The starting design is a 63-residue minibinder with three helices and a loop between the second and third. Modelling does not settle on where it sits against its target, a putative pyridoxamine 5'-phosphate oxidase domain-containing protein from Candidatus Marsarchaeota.

Target sequence: MVFIVSKYEDLDNFLAQHHKDYSIWLTTYGRKTGKPRLVQIWFAYVNGEFYILARHGLNAWWAKNIVKNKNVIVNIGGRAVRGTAEVLDDKELTDEVWRYYKGKYRFYPQIYIFSWAKRKLIRIAFDLQ

Starting binder: EEILEKIAKELEEITKKMKGLKSIKEYKKVAKEVKKRFLKKYGVEIEFSEEGLAYLKIEKGLD

A model of the two together, with the target as the first chain:
């Protein structure tokens, strides 16, 4: 069905159109309360995959939340897209995404003055609904 | 679901408004107000990243 294929490719095209956006809003769910919590954060859409580098690694509250409940919502370009987050332990891929971050955010001082040594790679796989 | 889309559009407008602010003091004030409003209106805790504050401080030459 052309409709089904168009819906899936529509999301991919939408994410590609917004890959240069400054930030997204990530919704995670509290470990104890289950309540939604939002954070504004940088992201990368690279090679058709959606990534976040957690600057504080798993010390960040939102990163701890996704370890307990991988269900997330990404707000990008005025859309809310549901997905699942996975913490990856892949140095080569993490370094690749980090290089993308340095290019994308090269005009923003946070890329230079903050430490990214504890960075952890998170990949978000979006639901089809 | 419609609540999530309403929040998404509101967040986009907030992001645009905050990038237009001329001082760190104004940024922090607006962020605090938005955080209080989202918690009261939607029961949602919201956090504005350090990335936003550093952007205003360095790129725009603000304290």
């Amino acid at each position: 069905m052309v409709f089904i294929v168009s819906k899936y490719e529509d999301l991919d095209n939408f994410l590609a159109q917004h890959h240069k956006d400054y930030s997204i809003w990530l919704t995670t769910y509290g470990r104890k309360t289950g309540k939604p919590r939002l954070v504004q954060i940088w992201f990368a859409y690279v090679n058709g995959e959606f990534y976040i580098l957690a600057r504080h690694g798993l010390n960040a509250w939102w990163a701890k939340n996704i370890v307990k409940n991988k269900n997330v919502i990404v707000n990008i370009g005025g859309r809310a897209v549901r997905g699942t987050a996975e913490v990856l332990d892949d140095k080569e891929l993490t370094d690749e995404v980090w290089r993308y971050y340095k290019g994308k955010y090269r005009f923003y001082p946070q890329i230079y003055i903050f430490s990214w040594a504890k960075r952890k790679l998170i990949r978000i796989a979006f639901d089809l609904q | 679901e419609e609540i999530l889309e309403k929040i998404a559009k509101e967040l986009e407008e907030i992001t645009k408004k905050m990038k237009g602010l001329k001082s760190i003091k104004e940024y922090k004030k607006v962020a605090k107000e938005v955080k209080k409003r989202f918690l009261k209106k939607y029961g949602v805790e919201i956090e504005f990243s350090e990335e936003g504050l550093a952007y205003l401080k360095i790129e725009k030459g603000l304290d």

All structures and effects here come from computation, with outcomes judged by interface scores rather than by experiment. Substitutions are always in the binder, and each variant is built from and compared with the best design so far, called the parent.

## Variant 1: K9I/M18Y/E33K/I58V

K9 and M18 lie in helix 1, E33 in helix 2 and I58 in helix 3, none with a known partner on the target. Predicted affinity is essentially unchanged. The binder's placement stays uncertain, and the starting design remains the parent.

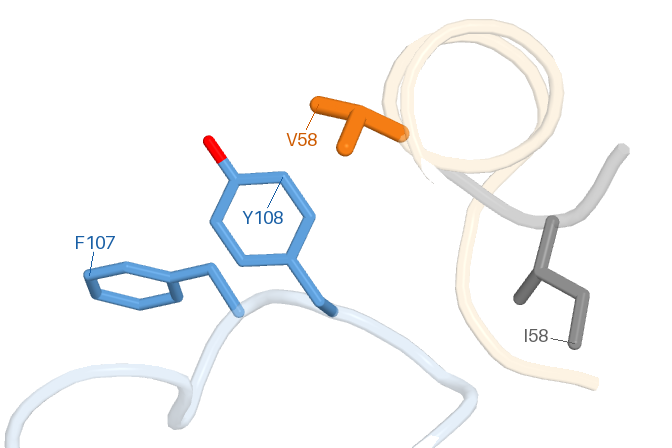
I58V near target F107 and Y108, with the parent laid onto the variant's pose, the old side chain gray, the new one orange and target residues blue. These views use one predicted model apiece and draw its polar contacts as dashes; the text goes by what most predictions agree on, which may be fewer bonds.

## Variant 2: L11Y/E59P

A helix 1 leucine becomes tyrosine and a helix 3 glutamate becomes proline. This variant is inferior by the score. There is no reliable pose to interpret, although proline lacks a backbone NH and could disturb helix 3.

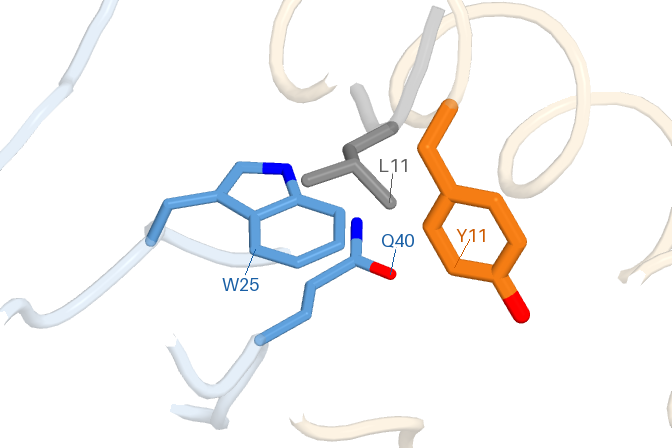
L11Y beside target W25 and Q40, with the parent overlaid on the variant's pose.

## Variant 3: L11F/T15I/E50W/E51S

Helix 1 receives larger hydrophobic side chains, while helix 3 trades two adjacent acids for tryptophan and serine. Predicted binding is weaker. With neither design placed reliably, contacts cannot say why.

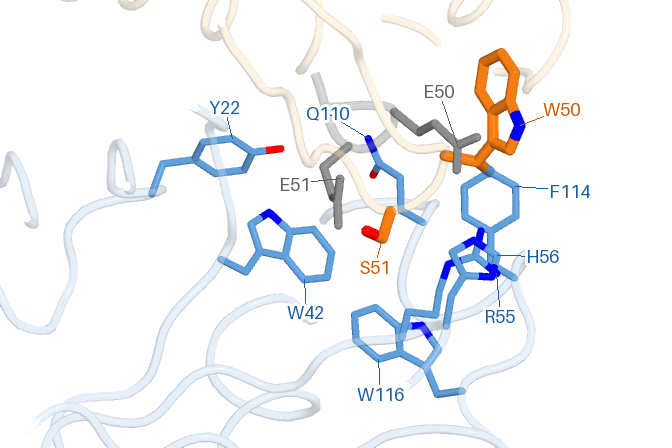
E50W and E51S among target residues including Y22, W42, R55 and H56.

## Variant 4: L11F/V44Y/E51S/E59W

Aromatic rings enter helix 1, the loop and helix 3, and E51 again becomes serine. Predicted affinity decreases. The extra aromatic surface yields no definite binding mode, and no one substitution can be blamed.

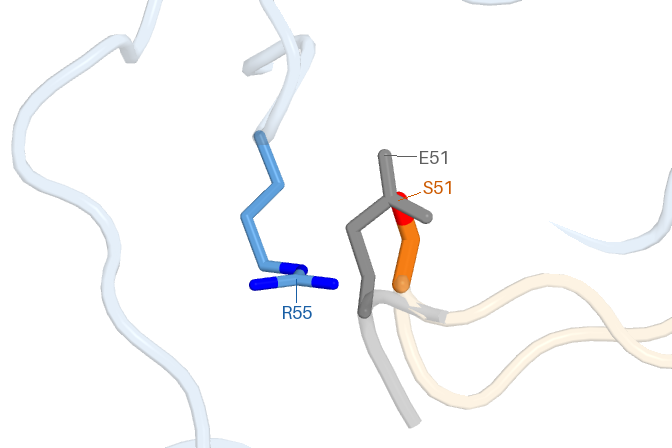
E51S near target R55, with the parent superimposed on the variant's pose.

## Variant 5: A8N/T15V/F48I/A54N

Alanines in helices 1 and 3 become asparagines, T15 loses its hydroxyl, and loop residue F48 loses its ring. The result is inferior by the score. Placement is still unresolved, though asparagine's lower helix propensity is one possible cost.

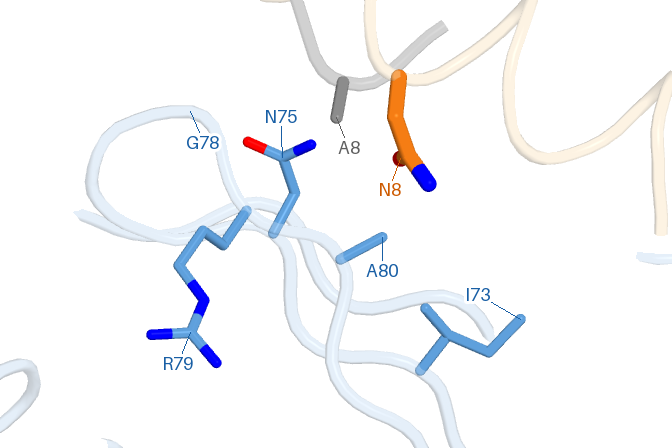
A8N beside target I73, N75, G78, R79 and A80.

## Variant 6: E5F/I58T

An acid in helix 1 turns aromatic, and an isoleucine in helix 3 becomes smaller and polar. Compared with the starting design, predicted binding is weaker. No dependable interface emerges to explain the loss.

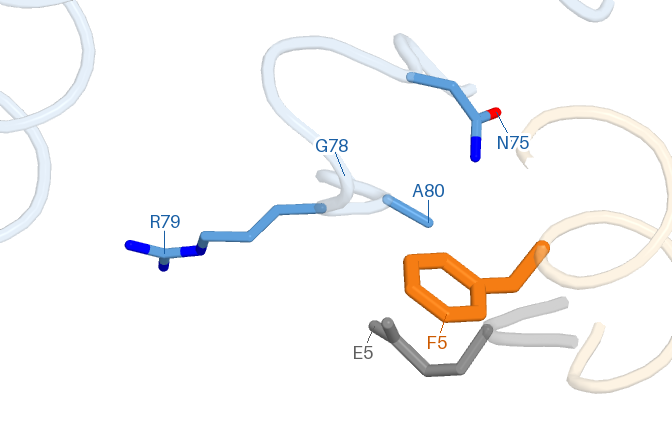
E5F near target N75, G78, R79 and A80.

## Variant 7: T15N/G52T/A54V/D63N

T15 in helix 1 and the terminal D63 become asparagines, while two small helix 3 residues gain branched side chains. None has an assignable contact beforehand. Predicted affinity increases greatly, and this becomes the parent.

The binder now has a defined pose. Its N15 hydrogen-bonds to target W25, T52 grazes target Y22, and V54 brushes target Q110, while N63 finds no lasting partner. The hydrogen bond may help position helix 1, and replacing glycine may stiffen helix 3, but the four substitutions arrive together and their modest contacts explain the gain only partly.

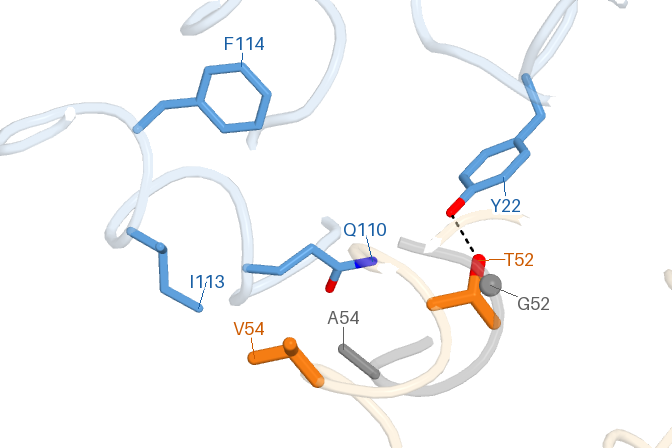
A54V and G52T with target Y22, Q110, I113 and F114.

## Variant 8: L11I/E50D/E51D/Y55F

In the new parent, L11 rests against target W25, L38 and N75. Binder E50 and E51 both form salt bridges with target R55. E51 also contacts target W42 and Q110, and binder Y55 just reaches the latter. Predicted binding is weaker.

I11 loses target L38, and D50 has no stable contact. D51 keeps its salt bridge and exchanges target Q110 for Y108, while F55 meets target Y22. Aspartate may be too short at position 50, and isoleucine may fit the hydrophobic patch less well than leucine.

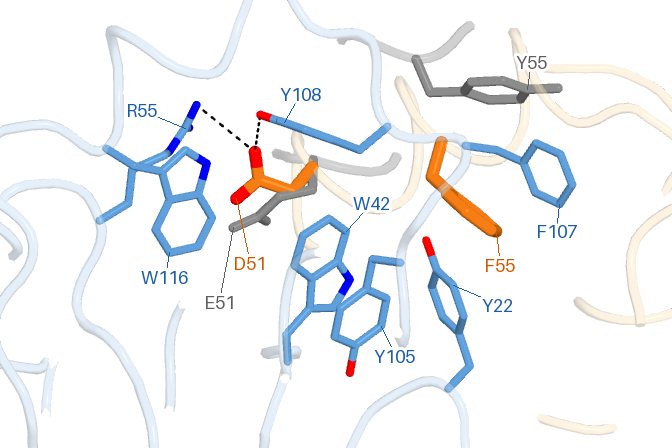
E51D and Y55F among target residues including Y22, W42, R55 and Y108.

## Variant 9: L4F/L11F/E45G/E59S

In helix 1, L4 touches target I73 and L11 covers the patch around target W25. Loop residue E45 makes a salt bridge with target R37 and a backbone hydrogen bond with target L38, while E59 has no regular partner. The variant is far inferior by the score.

F4 adds contacts, including target T27 and P36, F11 keeps leucine's partners, and S59 skims target F107. G45 retains the backbone bond but loses target R37. That lost charge pair and a more flexible loop are plausible causes, as is extra bulk at position 11.

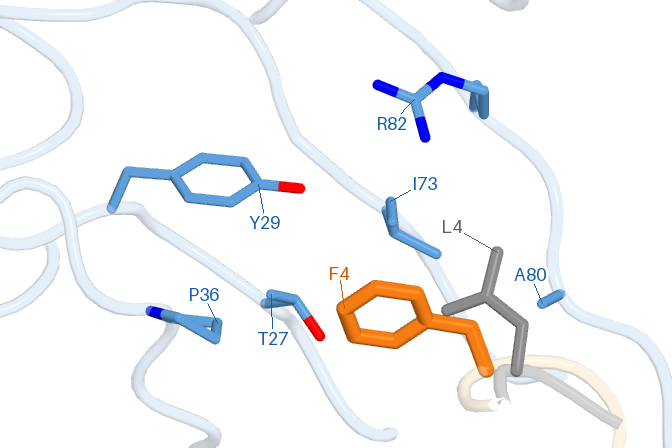
L4F with target T27, Y29, P36, I73, A80 and R82.

## Variant 10: L11Y/F48Y

Binder L11 and F48 both lean on target W25, one from helix 1 and the other from the loop. With tyrosine at both positions, predicted affinity decreases sharply. The defined pose disappears, suggesting that this shared patch has little tolerance for added bulk or hydroxyl groups, which are costly to bury without a partner.

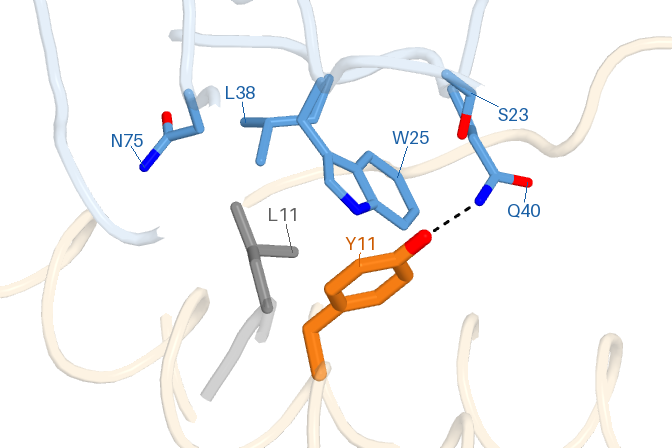
L11Y beside target S23, W25, L38, Q40 and N75.

## Variant 11: E45D/I58V

Both side chains lose a carbon. E45 lies along target R37 and pairs with its charge, whereas I58 has no persistent contact. The score puts this variant about level with the parent, which is retained.

D45 preserves the salt bridge and the backbone bond to target L38, and V58 meets target P109. Taken with the glycine variant, this suggests that an acid at position 45 matters more than its exact length.

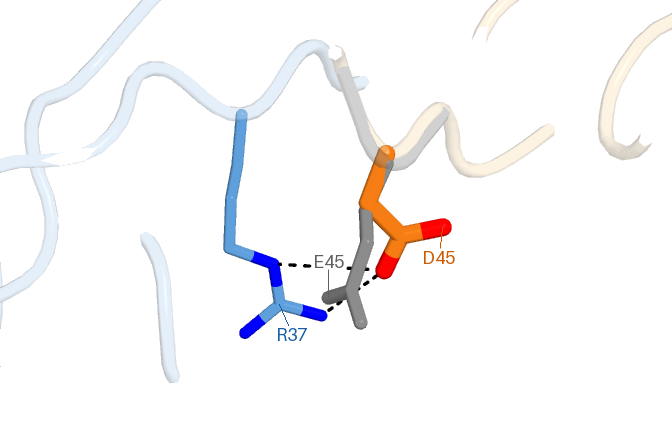
E45D next to target R37.

## Variant 12: E1D/F48I/E51Q/Y55F

The N-terminal E1 pairs with target R82, and F48 contacts target W25. E51 engages target W42, R55 and Q110, with binder Y55 lightly touching the last. Predicted binding hardly changes, so the parent stays.

D1 keeps its salt bridge and I48 still reaches target W25. Q51 retains only target W42, while F55 gains target Y22. The salt bridge from position 51 seems dispensable here, although the other changes may compensate for it.

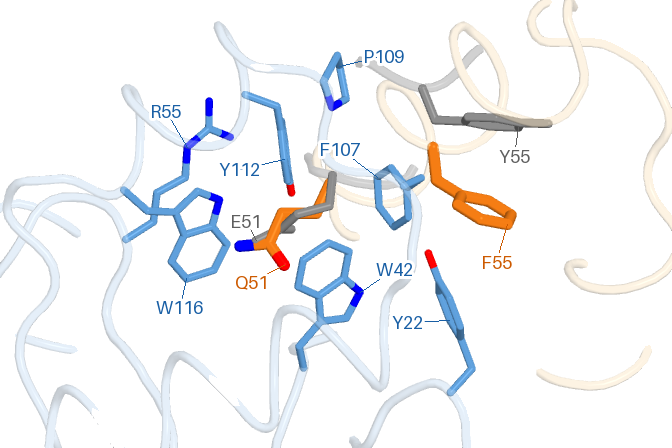
E51Q and Y55F near target residues including Y22, W42 and R55.

## Variant 13: E1D/A8L

E1, the partner of target R82, is shortened again. A8 in helix 1, whose methyl only grazes target N75, G78 and A80, becomes leucine. This variant is superior by the score and becomes the parent.

L8 lies against target R79, while D1 has no lasting contact. Elsewhere, binder S49 bonds to the backbone of target Q40, V54 meets target W42, and E59 meets target Y22, though some packing on target L38 and V39 is lost. Leucine plausibly helps by reaching the arginine's aliphatic stem, but it is not tested alone and contacts shift across the interface.

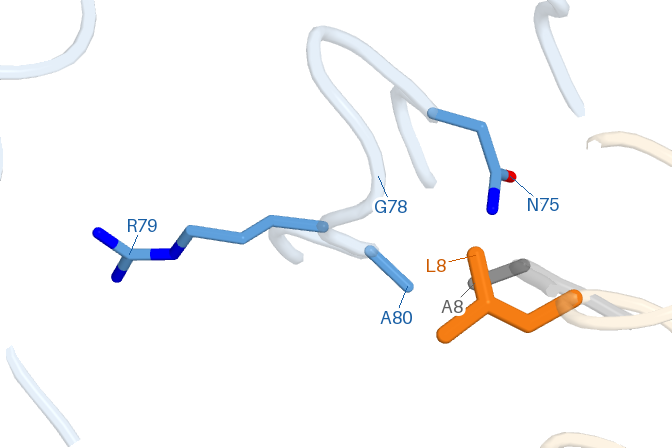
A8L with target N75, G78, R79 and A80.

## Variant 14: L4Q/E12Q/E47P/I58V

L4 now brushes target R82, and I58 brushes target R106 and F107. E12 in helix 1 hydrogen-bonds to the backbone of target G78. Loop residue E47 pairs its backbone with target L38 and Q40 and also bonds to target W61. Predicted binding is much weaker.

The binder can no longer be placed reliably. Proline is the leading suspect, since it cannot donate a backbone hydrogen bond to the target strand, but the other substitutions may contribute.

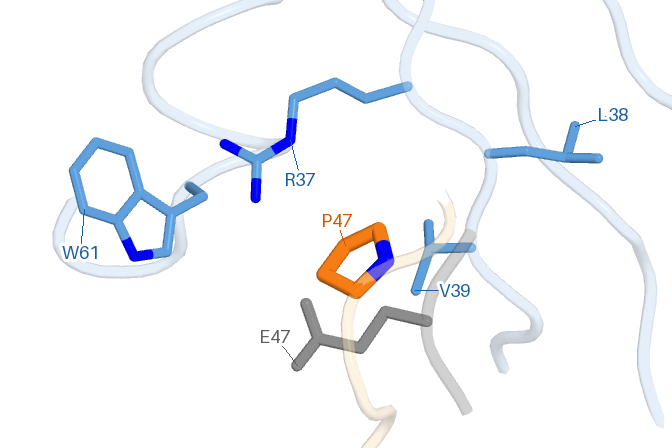
E47P beside target R37, L38, V39 and W61.

## Variant 15: E12L/N15F/I46Y/E50D

E12 and N15 hydrogen-bond to target G78 and W25, respectively. Loop residue I46 nestles against target W25 and L38, and E50 pairs with target R55. Predicted affinity decreases steeply.

No clear pose survives. Leucine and phenylalanine cannot reproduce the polar side-chain interactions, and two new rings may crowd target W25.

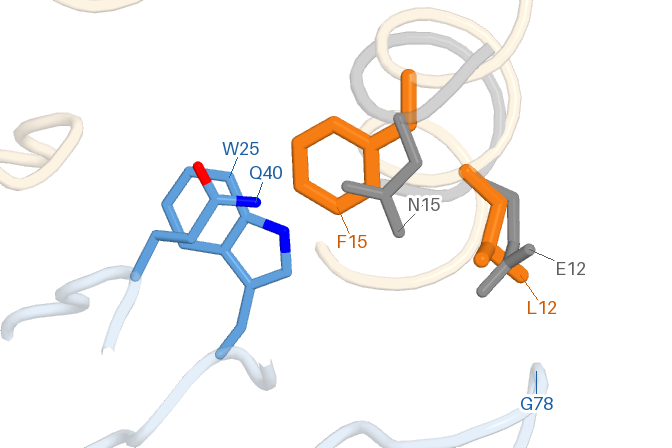
N15F and E12L near target W25, Q40 and G78, with the variant laid onto the parent's pose.

## Variant 16: L4E/E12Y

Both sites are in helix 1, where L4 has marginal contact with target R82 and E12 bonds to target G78. By the score, the pair is inferior to the parent.

E4 gains a salt bridge with target R82, but Y12 has no stable partner. Farther away, binder E51 loses its bridge to target R55, while S49 gains a backbone bond with target Q40. The new interactions apparently fail to repay those lost.

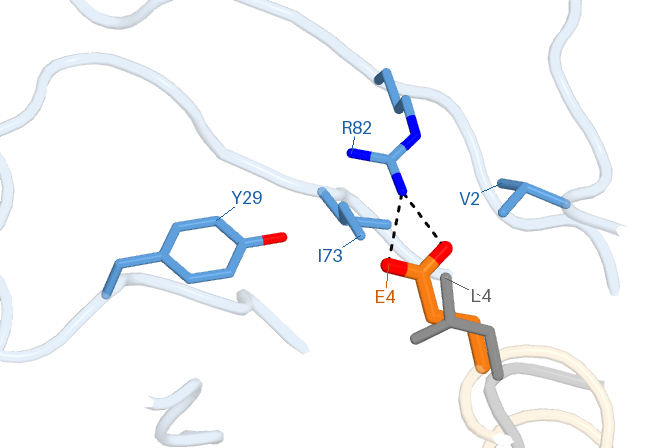
L4E with target V2, Y29, I73 and R82.

## Variant 17: I7Q/L11F/V44I/Y55F

I7 in helix 1 skims target L38, which binder L11 also contacts. V44 rests on target P36, and Y55 on target Y22. Predicted binding is far weaker.

The pose becomes uncertain, leaving no new contacts to inspect. Every variant carrying L11F has lost ground, so the ring may fit poorly, although a polar residue at position 7 could also disturb nearby hydrophobic packing.

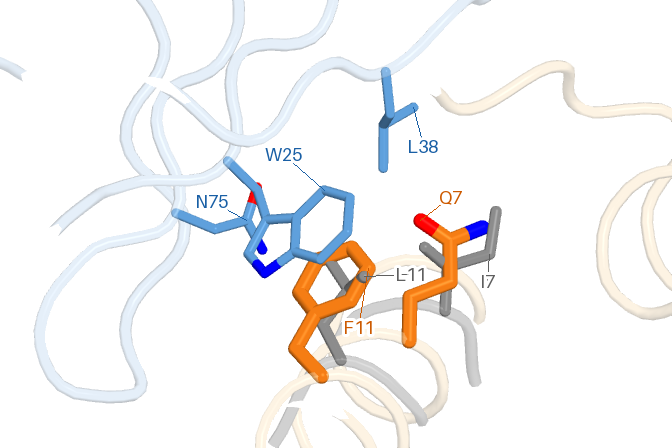
L11F and I7Q beside target W25, L38 and N75.

## Variant 18: L4E/L8A/T52L/V54A

L4 grazes target R82, and L8 lies on target R79. In helix 3, T52 hydrogen-bonds to target Q40 and V54 contacts target W42 and I111. Predicted affinity is about the same, and the parent is kept.

The alanines make only light contacts. However, E4 pairs with target R82 and touches target I73, L52 meets target Y22, and binder F38 and V44 regain target L38. These gains probably offset the losses. Tolerance of L4E here also points toward E12Y as the liability in variant 16.

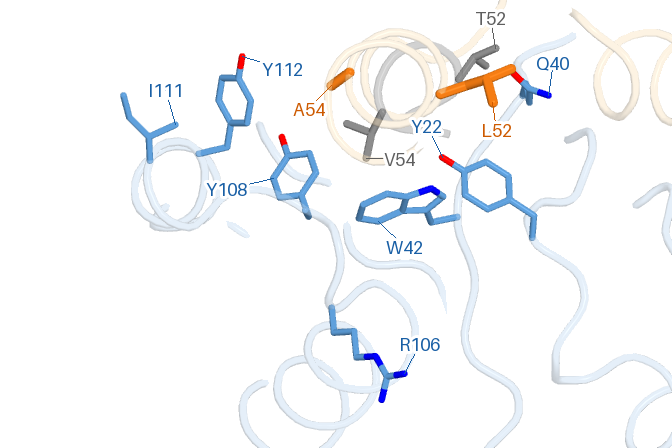
V54A and T52L among target residues including Y22, Q40, W42 and I111.

## Variant 19: V44W/E47L/T52S/I58W

V44 touches target P36, and E47 hydrogen-bonds to target W61 alongside its backbone pairing. T52 bonds to target Q40, while I58 just reaches target R106 and F107. There is a large decrease in predicted affinity.

W44 and S52 keep their predecessors' partners, and W58 lies against target F107 and P109. L47 preserves the backbone pairing and contacts target V39 and W61, but loses the hydrogen bond to the latter. Binder E12 and E59 also lose packing, although D1 gains a salt bridge with target R82. The missing hydrogen bond may matter, but the contacts do not fully explain so large a drop.

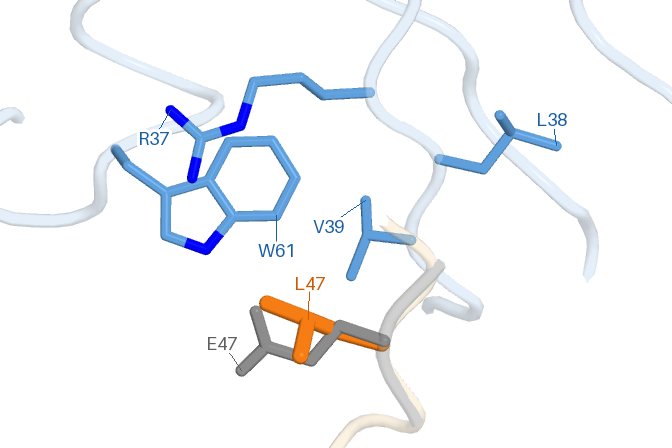
E47L next to target R37, L38, V39 and W61.

## The resulting design and its interface

The best design is variant 13, which carries E1D/A8L/T15N/G52T/A54V/D63N. It is far superior to the start by the score and has a confidently predicted interface.

Final binder: DEILEKILKELEEINKKMKGLKSIKEYKKVAKEVKKRFLKKYGVEIEFSEETLVYLKIEKGLN

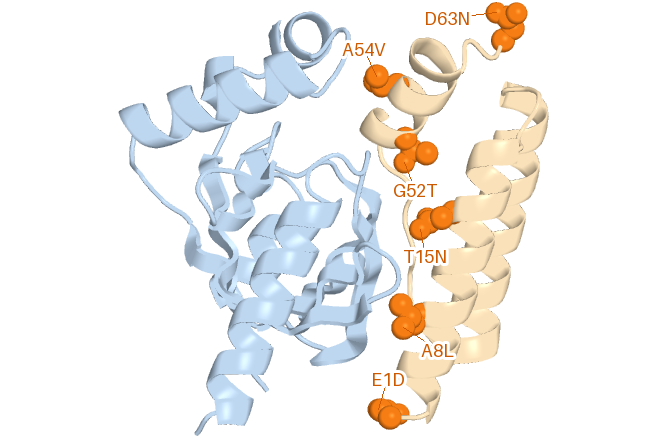
The whole final complex, with the target pale blue, the binder pale orange and side chains that differ from the start as orange spheres.

The predictions favor moderately sized hydrophobic side chains around target W25 and L38, supplied by binder L11, I46 and F48. Leucine is preferred at 11: every variant with phenylalanine, tyrosine or isoleucine there is inferior by the score, though always alongside other substitutions. Helix 1 borders this patch with hydrogen bonds from N15 to target W25 and from E12 to target G78, while L8 adds apparently replaceable packing on target R79.

In the loop, the models favor a backbone able to pair with target L38 and Q40, either acid at binder position 45 for target R37, and glutamate at 47 for target W61. In helix 3, they favor glutamate at 50 facing target R55 and glutamate or glutamine at 51 against target W42. Binder T52, V54 and Y55 add contacts with target Q40, W42 and Y22, respectively, and appear more adaptable.

Bearing in mind that no substitution is tested alone, the predictions argue against crowding target W25 with new rings, putting glycine or proline in the paired loop, and trading the hydrogen-bonding side chains at binder positions 12, 15 and 47 for hydrophobic bulk.